Student: The target is the peptidase A2 domain-containing protein from Phellinidium pouzarii.

Target sequence: MRIPVQVKVYGQTVLSNALIDSGAEGKFIDSKFVTKHRIPVRKLVKPIPVHNVDGTPNQNGTITHYTLRPLLFGNKLTMAFLLVTSLGKEDIILGLPWLKQRNPLINWKEGTISIR

Starting nanobody binder: QVQLVESGGGSVQAGGSLRLSCAASGVTSDDFIMGWFRQAPGKQREFVAAIYDAEGATYYADSVKGRFTITRDNAKNTMYLQMDSLKPEDTAVYYCNAELFEDFEPPQDYWGQGTQVTVSS

A model of the two together, with the target as the first chain:
């Protein structure tokens, strides 16, 4: 399921989509998307080893940076901590930690999410 | 814990102005975002404006740009929404919202009780 998201960056809005994926073990933002939109990042104190969705090691080996961004999901503004890594064709992946944190209401018929 | 108290709502004629205030108490986090949402009868709540002081950034819905100004007084933990050139379409209950992010914990989301703004033609 992909949902529209507005990423708020230095008074500007970047329109994107977030993939909701309960199989992902984190909250991620694509490194190319970060570079393209000049999204500010910070270095992690302790790098995080990461594996691809298929269980193989990520070709970069570790995650070293994150971003903290205001995200607008229709009628809900949130702060999201996102780990910077390569995501292929996805801009943002919101995995199980995000689902646990937000426990959103999902309308599968409408393809919509309500964040409480 | 965190409490948000709105004030400043009321009735005005079209073209008039109102200033909403949202006082926050119990805030212990350095990193949070504050904003305003509104809900007209029979409609879904919609985003109006937000302020993220950590970056000196403000954000507005297209329908209010150039008419509304959001500011924040960090010493008082109070957010303001200056609403100028009001239109009947701005009639709604306005809600103050804050989301606090503490130490990689899930963000905490807080809402005020709402204040009515009515703009008559």

Tutor: All structures and binding outcomes here are computed, with no experiment behind them.

Student: Do the binder changes Tyr52Gly and Phe101Trp cost us any predicted binding?

Tutor: The starting binder has no reliable pose, so its contacts are unknown. Yes, predicted binding drops. The variant has no reliable pose either, so contacts cannot say why. The starting design remains our template.

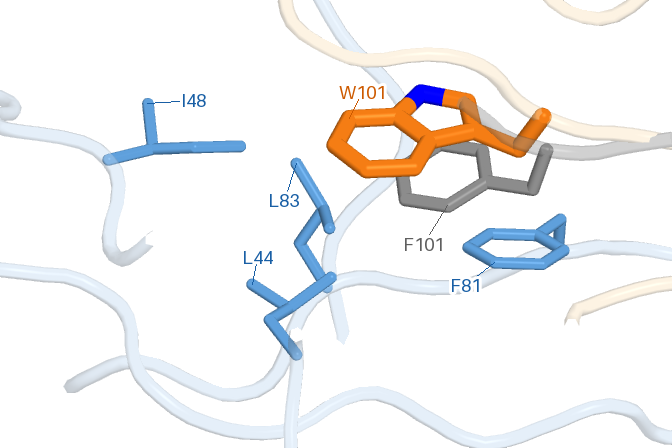
Phe101Trp near target Leu44, Ile48 and Phe81, old binder overlaid on the new pose, with the old side chain gray, the new orange and target residues blue. Only one of the repeated predictions is pictured each time, with dashes for its possible hydrogen bonds; a bond that most other predictions lack is treated as absent in the text.

Student: Would Asp31Gly and Phe104Pro strengthen the grip?

Tutor: Neither old residue has known contacts. Yes, the modelled grip strengthens, and this becomes the template. A pose emerges, with the Pro104 backbone hydrogen-bonding to target Gln101 and Gly31 making no lasting contact. Proline may stiffen CDR3, though either change could be responsible.

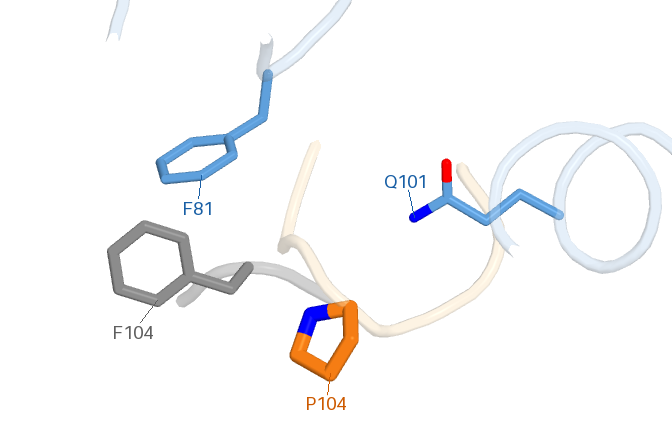
Phe104Pro beside target Phe81 and Gln101.

Student: Is binding preserved, improved or reduced following Ile33Pro and Asn97Leu?

Tutor: Ile33, in CDR1, rests against target Pro70, Leu77 and Met79; Asn97, in CDR3, has no regular partner. Predicted binding is greatly reduced, with no dependable pose. Proline may distort the backbone facing that hydrophobic patch.

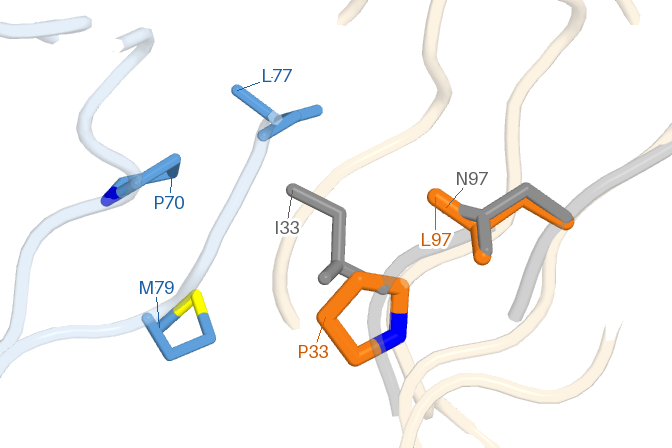
Ile33Pro and Asn97Leu overlaid near target Pro70, Leu77 and Met79.

Student: Is binding better after Tyr59Asp and Asp109Ala, or not?

Tutor: Tyr59, in CDR2, touches target Lys8 and Gly11 and hydrogen-bonds to the target's Tyr10 backbone. Asp109, in CDR3, forms a salt bridge with target Lys76. It's predicted to be far worse, and the pose becomes uncertain. Losing an aromatic ring and a charge pair together probably removes too much.

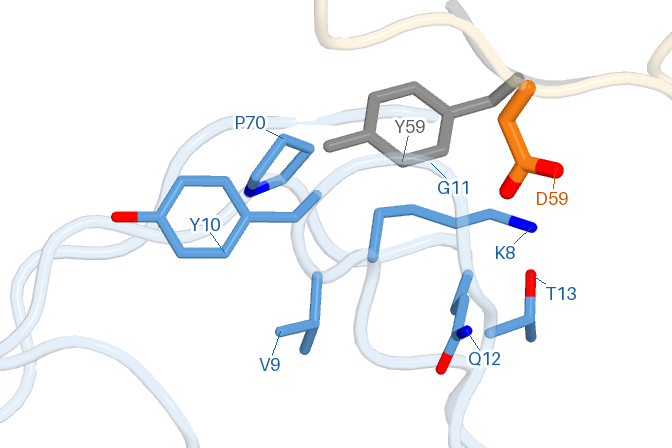
Tyr59Asp overlaid near target Lys8, Tyr10 and Gly11.

Student: Do Ile33His and Pro104Thr cost us anything?

Tutor: Ile33 covers the hydrophobic patch, and Pro104 bonds to target Gln101. Yes, much of the predicted binding is lost, along with any clear pose. Histidine may be too polar for the patch, and threonine may loosen CDR3.

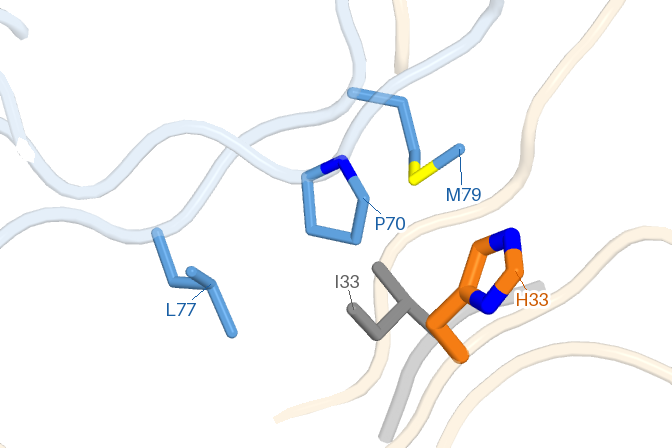
Ile33His overlaid near target Pro70, Leu77 and Met79.

Student: Would Glu55Asp and Pro104Leu tighten the hold?

Tutor: Glu55, in CDR2, lies against target Tyr10 and pairs with target Arg69, while Pro104 makes its backbone bond. No, the modelled hold weakens sharply, and no pose is convincing. Both rounds replacing Pro104 lose the pose, suggesting that its rigidity matters, but neither isolates it.

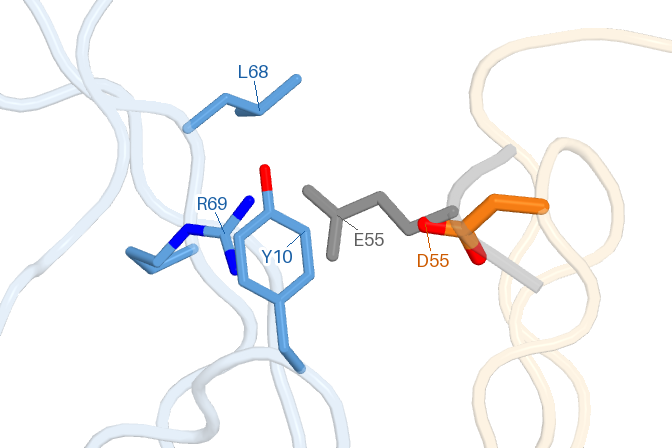
Glu55Asp overlaid near target Tyr10 and Arg69.

Student: Following Ile33Leu and Asp109Glu, is binding preserved, improved or reduced?

Tutor: The old residues meet the hydrophobic patch and target Lys76, respectively. Predicted binding is improved, and both changes enter the template. Leu33 touches target Leu77 and Met79, and Glu109 keeps the salt bridge. Binder Tyr59 trades target Tyr10 and Gly11 for Pro70, while binder Lys65 bonds to the target's Gly11 backbone. Similar chemistry in different shapes may simply fit better.

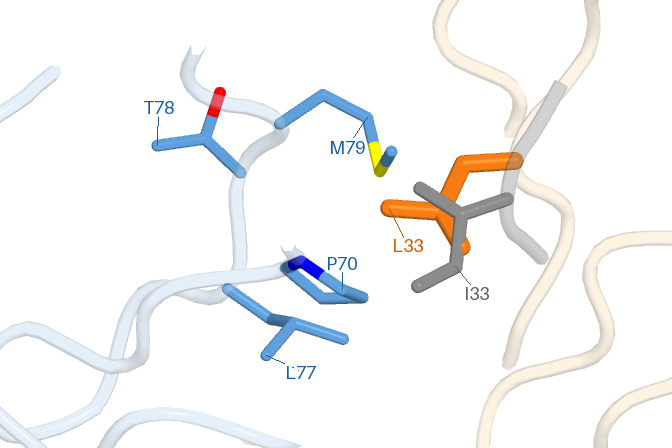
Ile33Leu beside target Pro70, Leu77 and Met79.

Student: Is binding better after Leu33Ala, Thr58Ser and Phe101Pro?

Tutor: Leu33 sits on the patch, and Thr58, in CDR2, has no stable contact. Phe101, in CDR3, lies against target Leu68, Met79, Ala80, Phe81 and Gln101. No, computed binding is far worse, with no settled pose. Shrinking two large hydrophobic side chains is the likely cause.

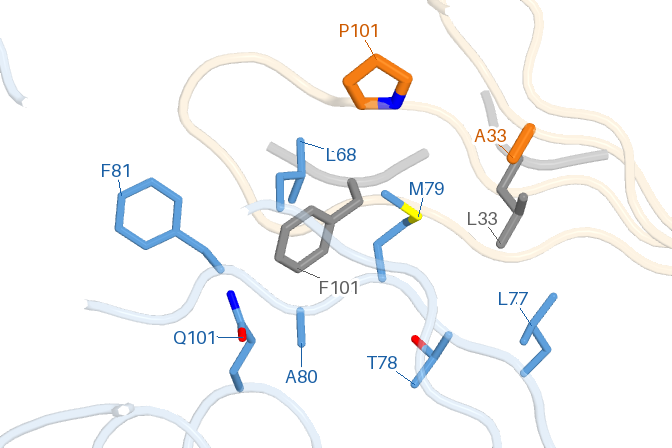
Phe101Pro and Leu33Ala overlaid near target Leu68, Leu77, Met79 and Phe81.

Student: Is there a cost to Gly31Asp and Glu99Gln?

Tutor: Gly31, in CDR1, has no partner. Glu99, in CDR3, hydrogen-bonds to target Thr78 and the Met79 backbone, and pairs with target Arg102. No, predicted binding gains, so both are carried forward. The pose shifts: the restored Asp31 forms a salt bridge with target Arg42 and touches target Leu68, while Gln99 bonds to the target backbone at Leu77 and Met79. An amide can both donate and accept hydrogen bonds, which may suit that strand.

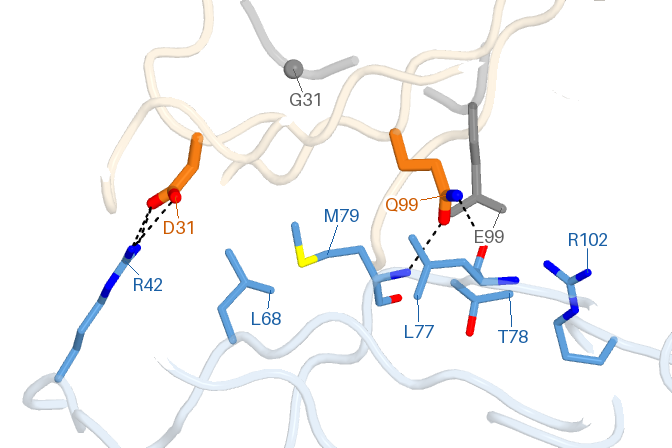
Glu99Gln and Gly31Asp with target Arg42, Leu68, Leu77 and Met79.

Student: Would Leu33Asn and Phe101Val strengthen the grip?

Tutor: Leu33 now touches target Pro70, Leu77 and Met79, and Phe101 meets target Tyr66, Leu68 and Phe81. No, the expected grip is much weaker, with no trustworthy pose. Polar asparagine and small valine probably cover these surfaces poorly.

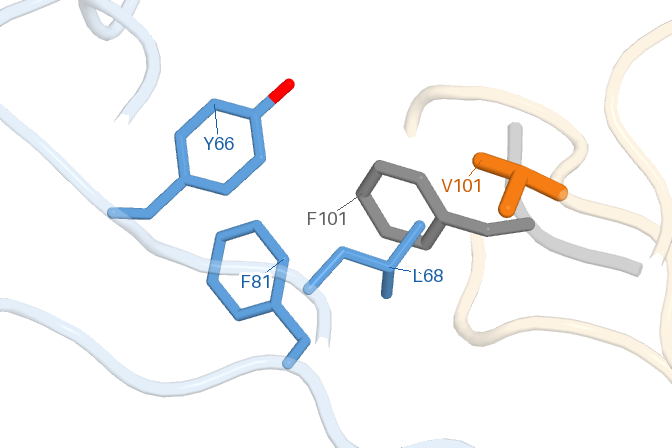
Phe101Val overlaid near target Tyr66, Leu68 and Phe81.

Student: Do Leu33Phe and Glu55Pro preserve, improve or reduce binding?

Tutor: Leu33 fills the patch; Glu55 bonds to the target's Tyr10 backbone and Arg69. They reduce predicted binding. Phe33 keeps target Leu77 and Met79 but loses Pro70. Pro55 holds nothing steadily, though binder Asp53 takes over the backbone bond. The missing salt bridge or the bulkier ring could explain the drop.

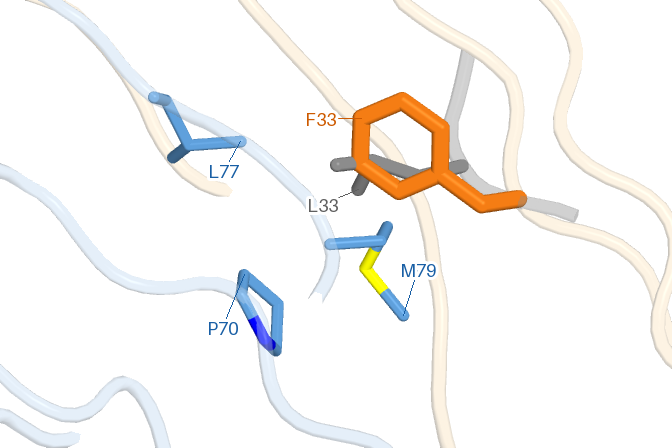
Leu33Phe beside target Pro70, Leu77 and Met79.

Student: Is binding better after Leu33Ile and Glu109Pro, or not?

Tutor: Leu33 spans the patch, and Glu109 now pairs with target Arg102. It's far worse in the prediction. Ile33 misses target Leu77, and Pro109 has no lasting contact. Since isoleucine serves in an earlier template, I suspect mainly the loss of the acid to proline.

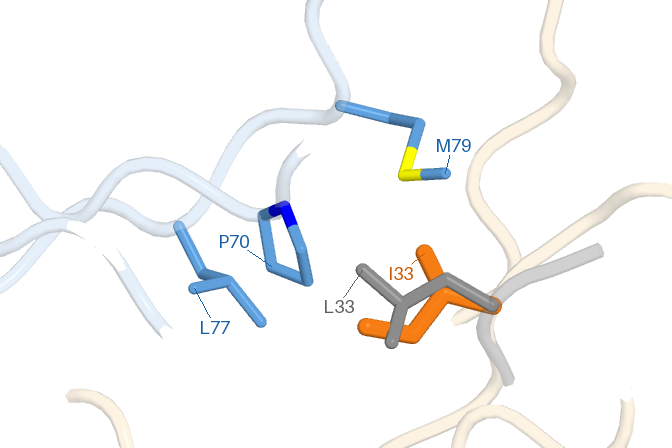
Leu33Ile beside target Pro70, Leu77 and Met79.

Student: Do Asp31Glu, Glu55Trp and Pro107His cost any binding?

Tutor: Asp31 and Glu55 pair with target Arg42 and Arg69, and Pro107, in CDR3, leans on target Met79 and Phe81. Yes, the predicted loss is large, leaving no clear pose. Tryptophan cannot replace a salt bridge, though any of these changes may contribute.

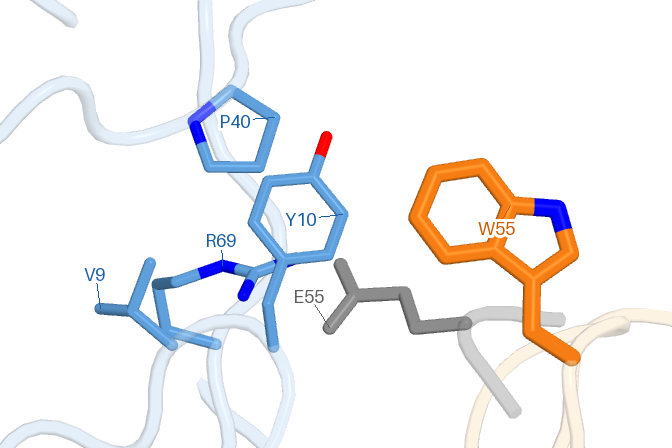
Glu55Trp overlaid near target Tyr10 and Arg69.

Student: Would Tyr59Val and Glu109Trp strengthen binding?

Tutor: Tyr59 touches target Lys8 and bonds to the target's Gly11 backbone; Glu109 pairs with target Arg102. No, modelled binding weakens greatly. Val59 touches target Lys8 and Leu77, and Trp109 lies against target Thr78 and Arg102. That packing apparently cannot repay the lost polar bonds.

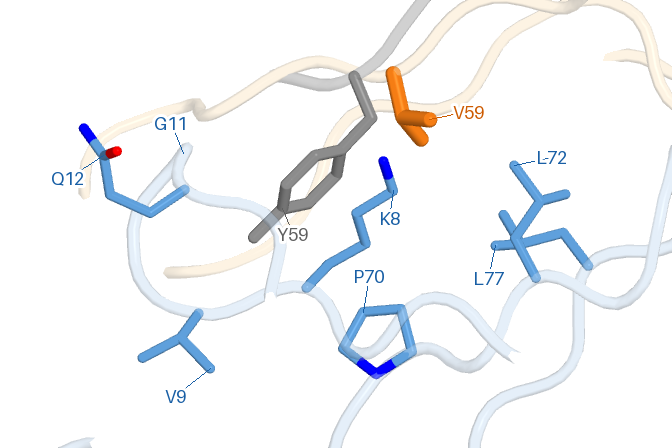
Tyr59Val beside target Lys8, Gly11 and Leu77.

Student: Is binding preserved, improved or reduced with Tyr59Phe and Gln99Arg?

Tutor: Both old residues hydrogen-bond to the target backbone. Predicted binding is sharply reduced, and the binder cannot be placed reliably. Phenylalanine lacks tyrosine's hydroxyl, and arginine may crowd the strand or repel target Arg102.

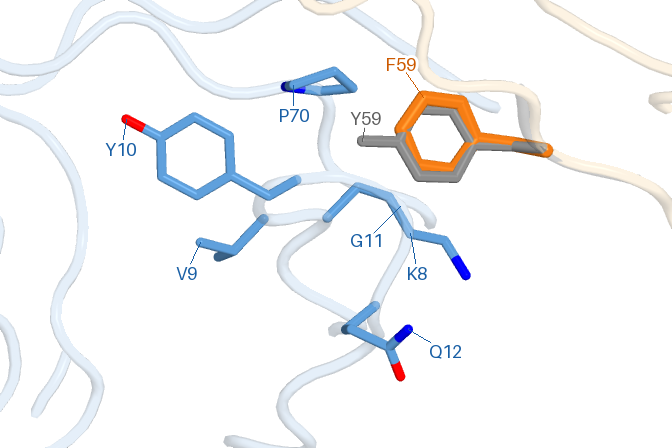
Tyr59Phe overlaid near target Lys8 and Gly11.

Student: Is binding better after Asp31Leu and Tyr52Val?

Tutor: Asp31 pairs with target Arg42, and Tyr52, in CDR2, covers target Pro70 and Met79. No, it's computed to be much worse. Leu31 touches target Arg42 and Leu68 without a charge pair, and Val52 reaches only target Met79. Lost charge and lost coverage may both matter.

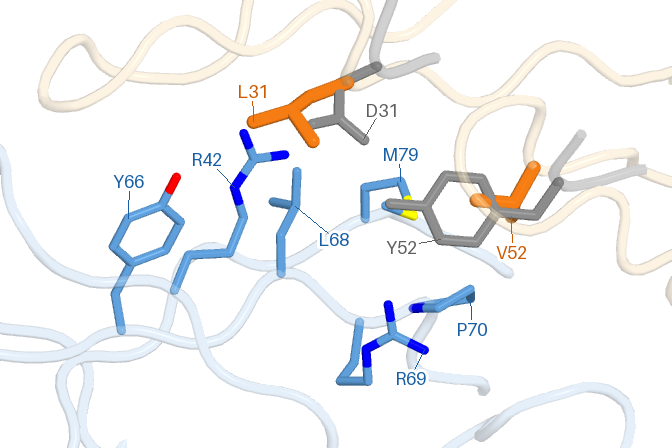
Tyr52Val and Asp31Leu with target Arg42, Leu68, Pro70 and Met79.

Student: Do Gln99Asn and Phe101Met cost us anything?

Tutor: Gln99 bonds along the target strand, and Phe101 meets target Tyr66, Leu68 and Phe81. Yes, predicted binding falls steeply. The pose shifts, Asn99 only grazes target Leu68 and Met79, and Met101 loses target Leu68. Asparagine is probably too short to reach the backbone.

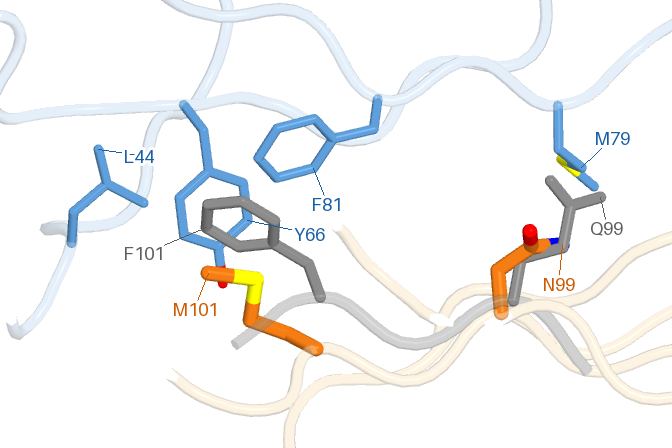
Phe101Met and Gln99Asn near target Tyr66, Met79 and Phe81, old binder overlaid on the new pose.

Student: Would Met34Leu, Glu55Asp and Pro107Leu strengthen the grip?

Tutor: Met34, in CDR1, has no regular target contact. Glu55 holds target Tyr10 and Arg69, and Pro107 touches target Met79 and Phe81. Yes, the predicted grip strengthens, and all three are kept. Leu34 still lacks a partner, Asp55 retains glutamate's contacts, and Leu107 meets target Gln101. Binder Gln99 adds a hydrogen bond to target Thr78, and binder Asp103 reaches target Phe81. CDR3 may sit better, though no change is isolated. Aspartate's fit here also points to Pro104Leu as the trouble in their earlier pairing.

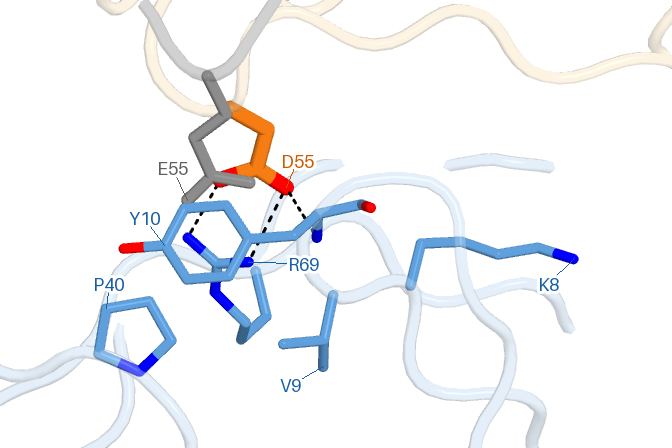
Glu55Asp beside target Tyr10 and Arg69.

Student: Which design comes out best overall?

Tutor: This last template, with a confidently modelled interface and far better predicted binding than the start. It carries Ile33Leu, Met34Leu, Glu55Asp, Glu99Gln, Phe104Pro, Pro107Leu and Asp109Glu.

Final sequence: QVQLVESGGGSVQAGGSLRLSCAASGVTSDDFLLGWFRQAPGKQREFVAAIYDADGATYYADSVKGRFTITRDNAKNTMYLQMDSLKPEDTAVYYCNAQLFEDPEPLQEYWGQGTQVTVSS

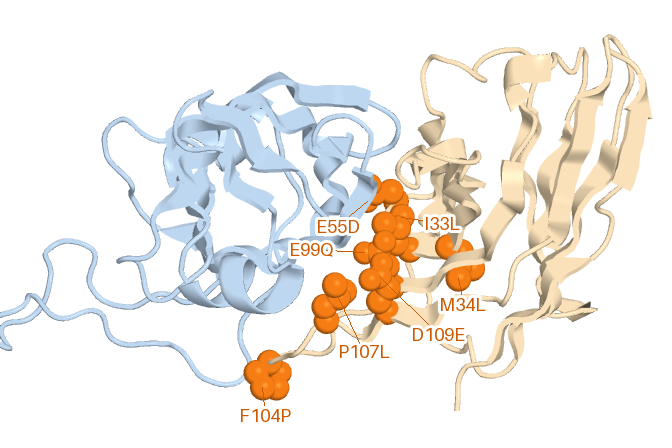
The final complex, target pale blue and binder pale orange, with side chains that differ from the start as orange spheres.

Student: So what does this target want from a binder?

Tutor: The predictions favor a hydrophobic center, with binder Leu33, Tyr52 and Phe101 covering target Leu68, Pro70, Leu77, Met79 and Phe81. Beside it, they favor binder Gln99 and Tyr59 for hydrogen bonds to the target backbone, and acids at binder positions 31, 55 and 109 facing target Arg42, Arg69 and Arg102. Framework Phe47 adds a backbone bond to target Asn75, and binder Pro104 probably shapes CDR3.

Since every round combines changes, these preferences are inferred. The predictions argue against small or polar residues or proline at binder position 33, replacing the contacting aromatics or Pro104, shortening Gln99, and removing the acids that meet the target's arginines.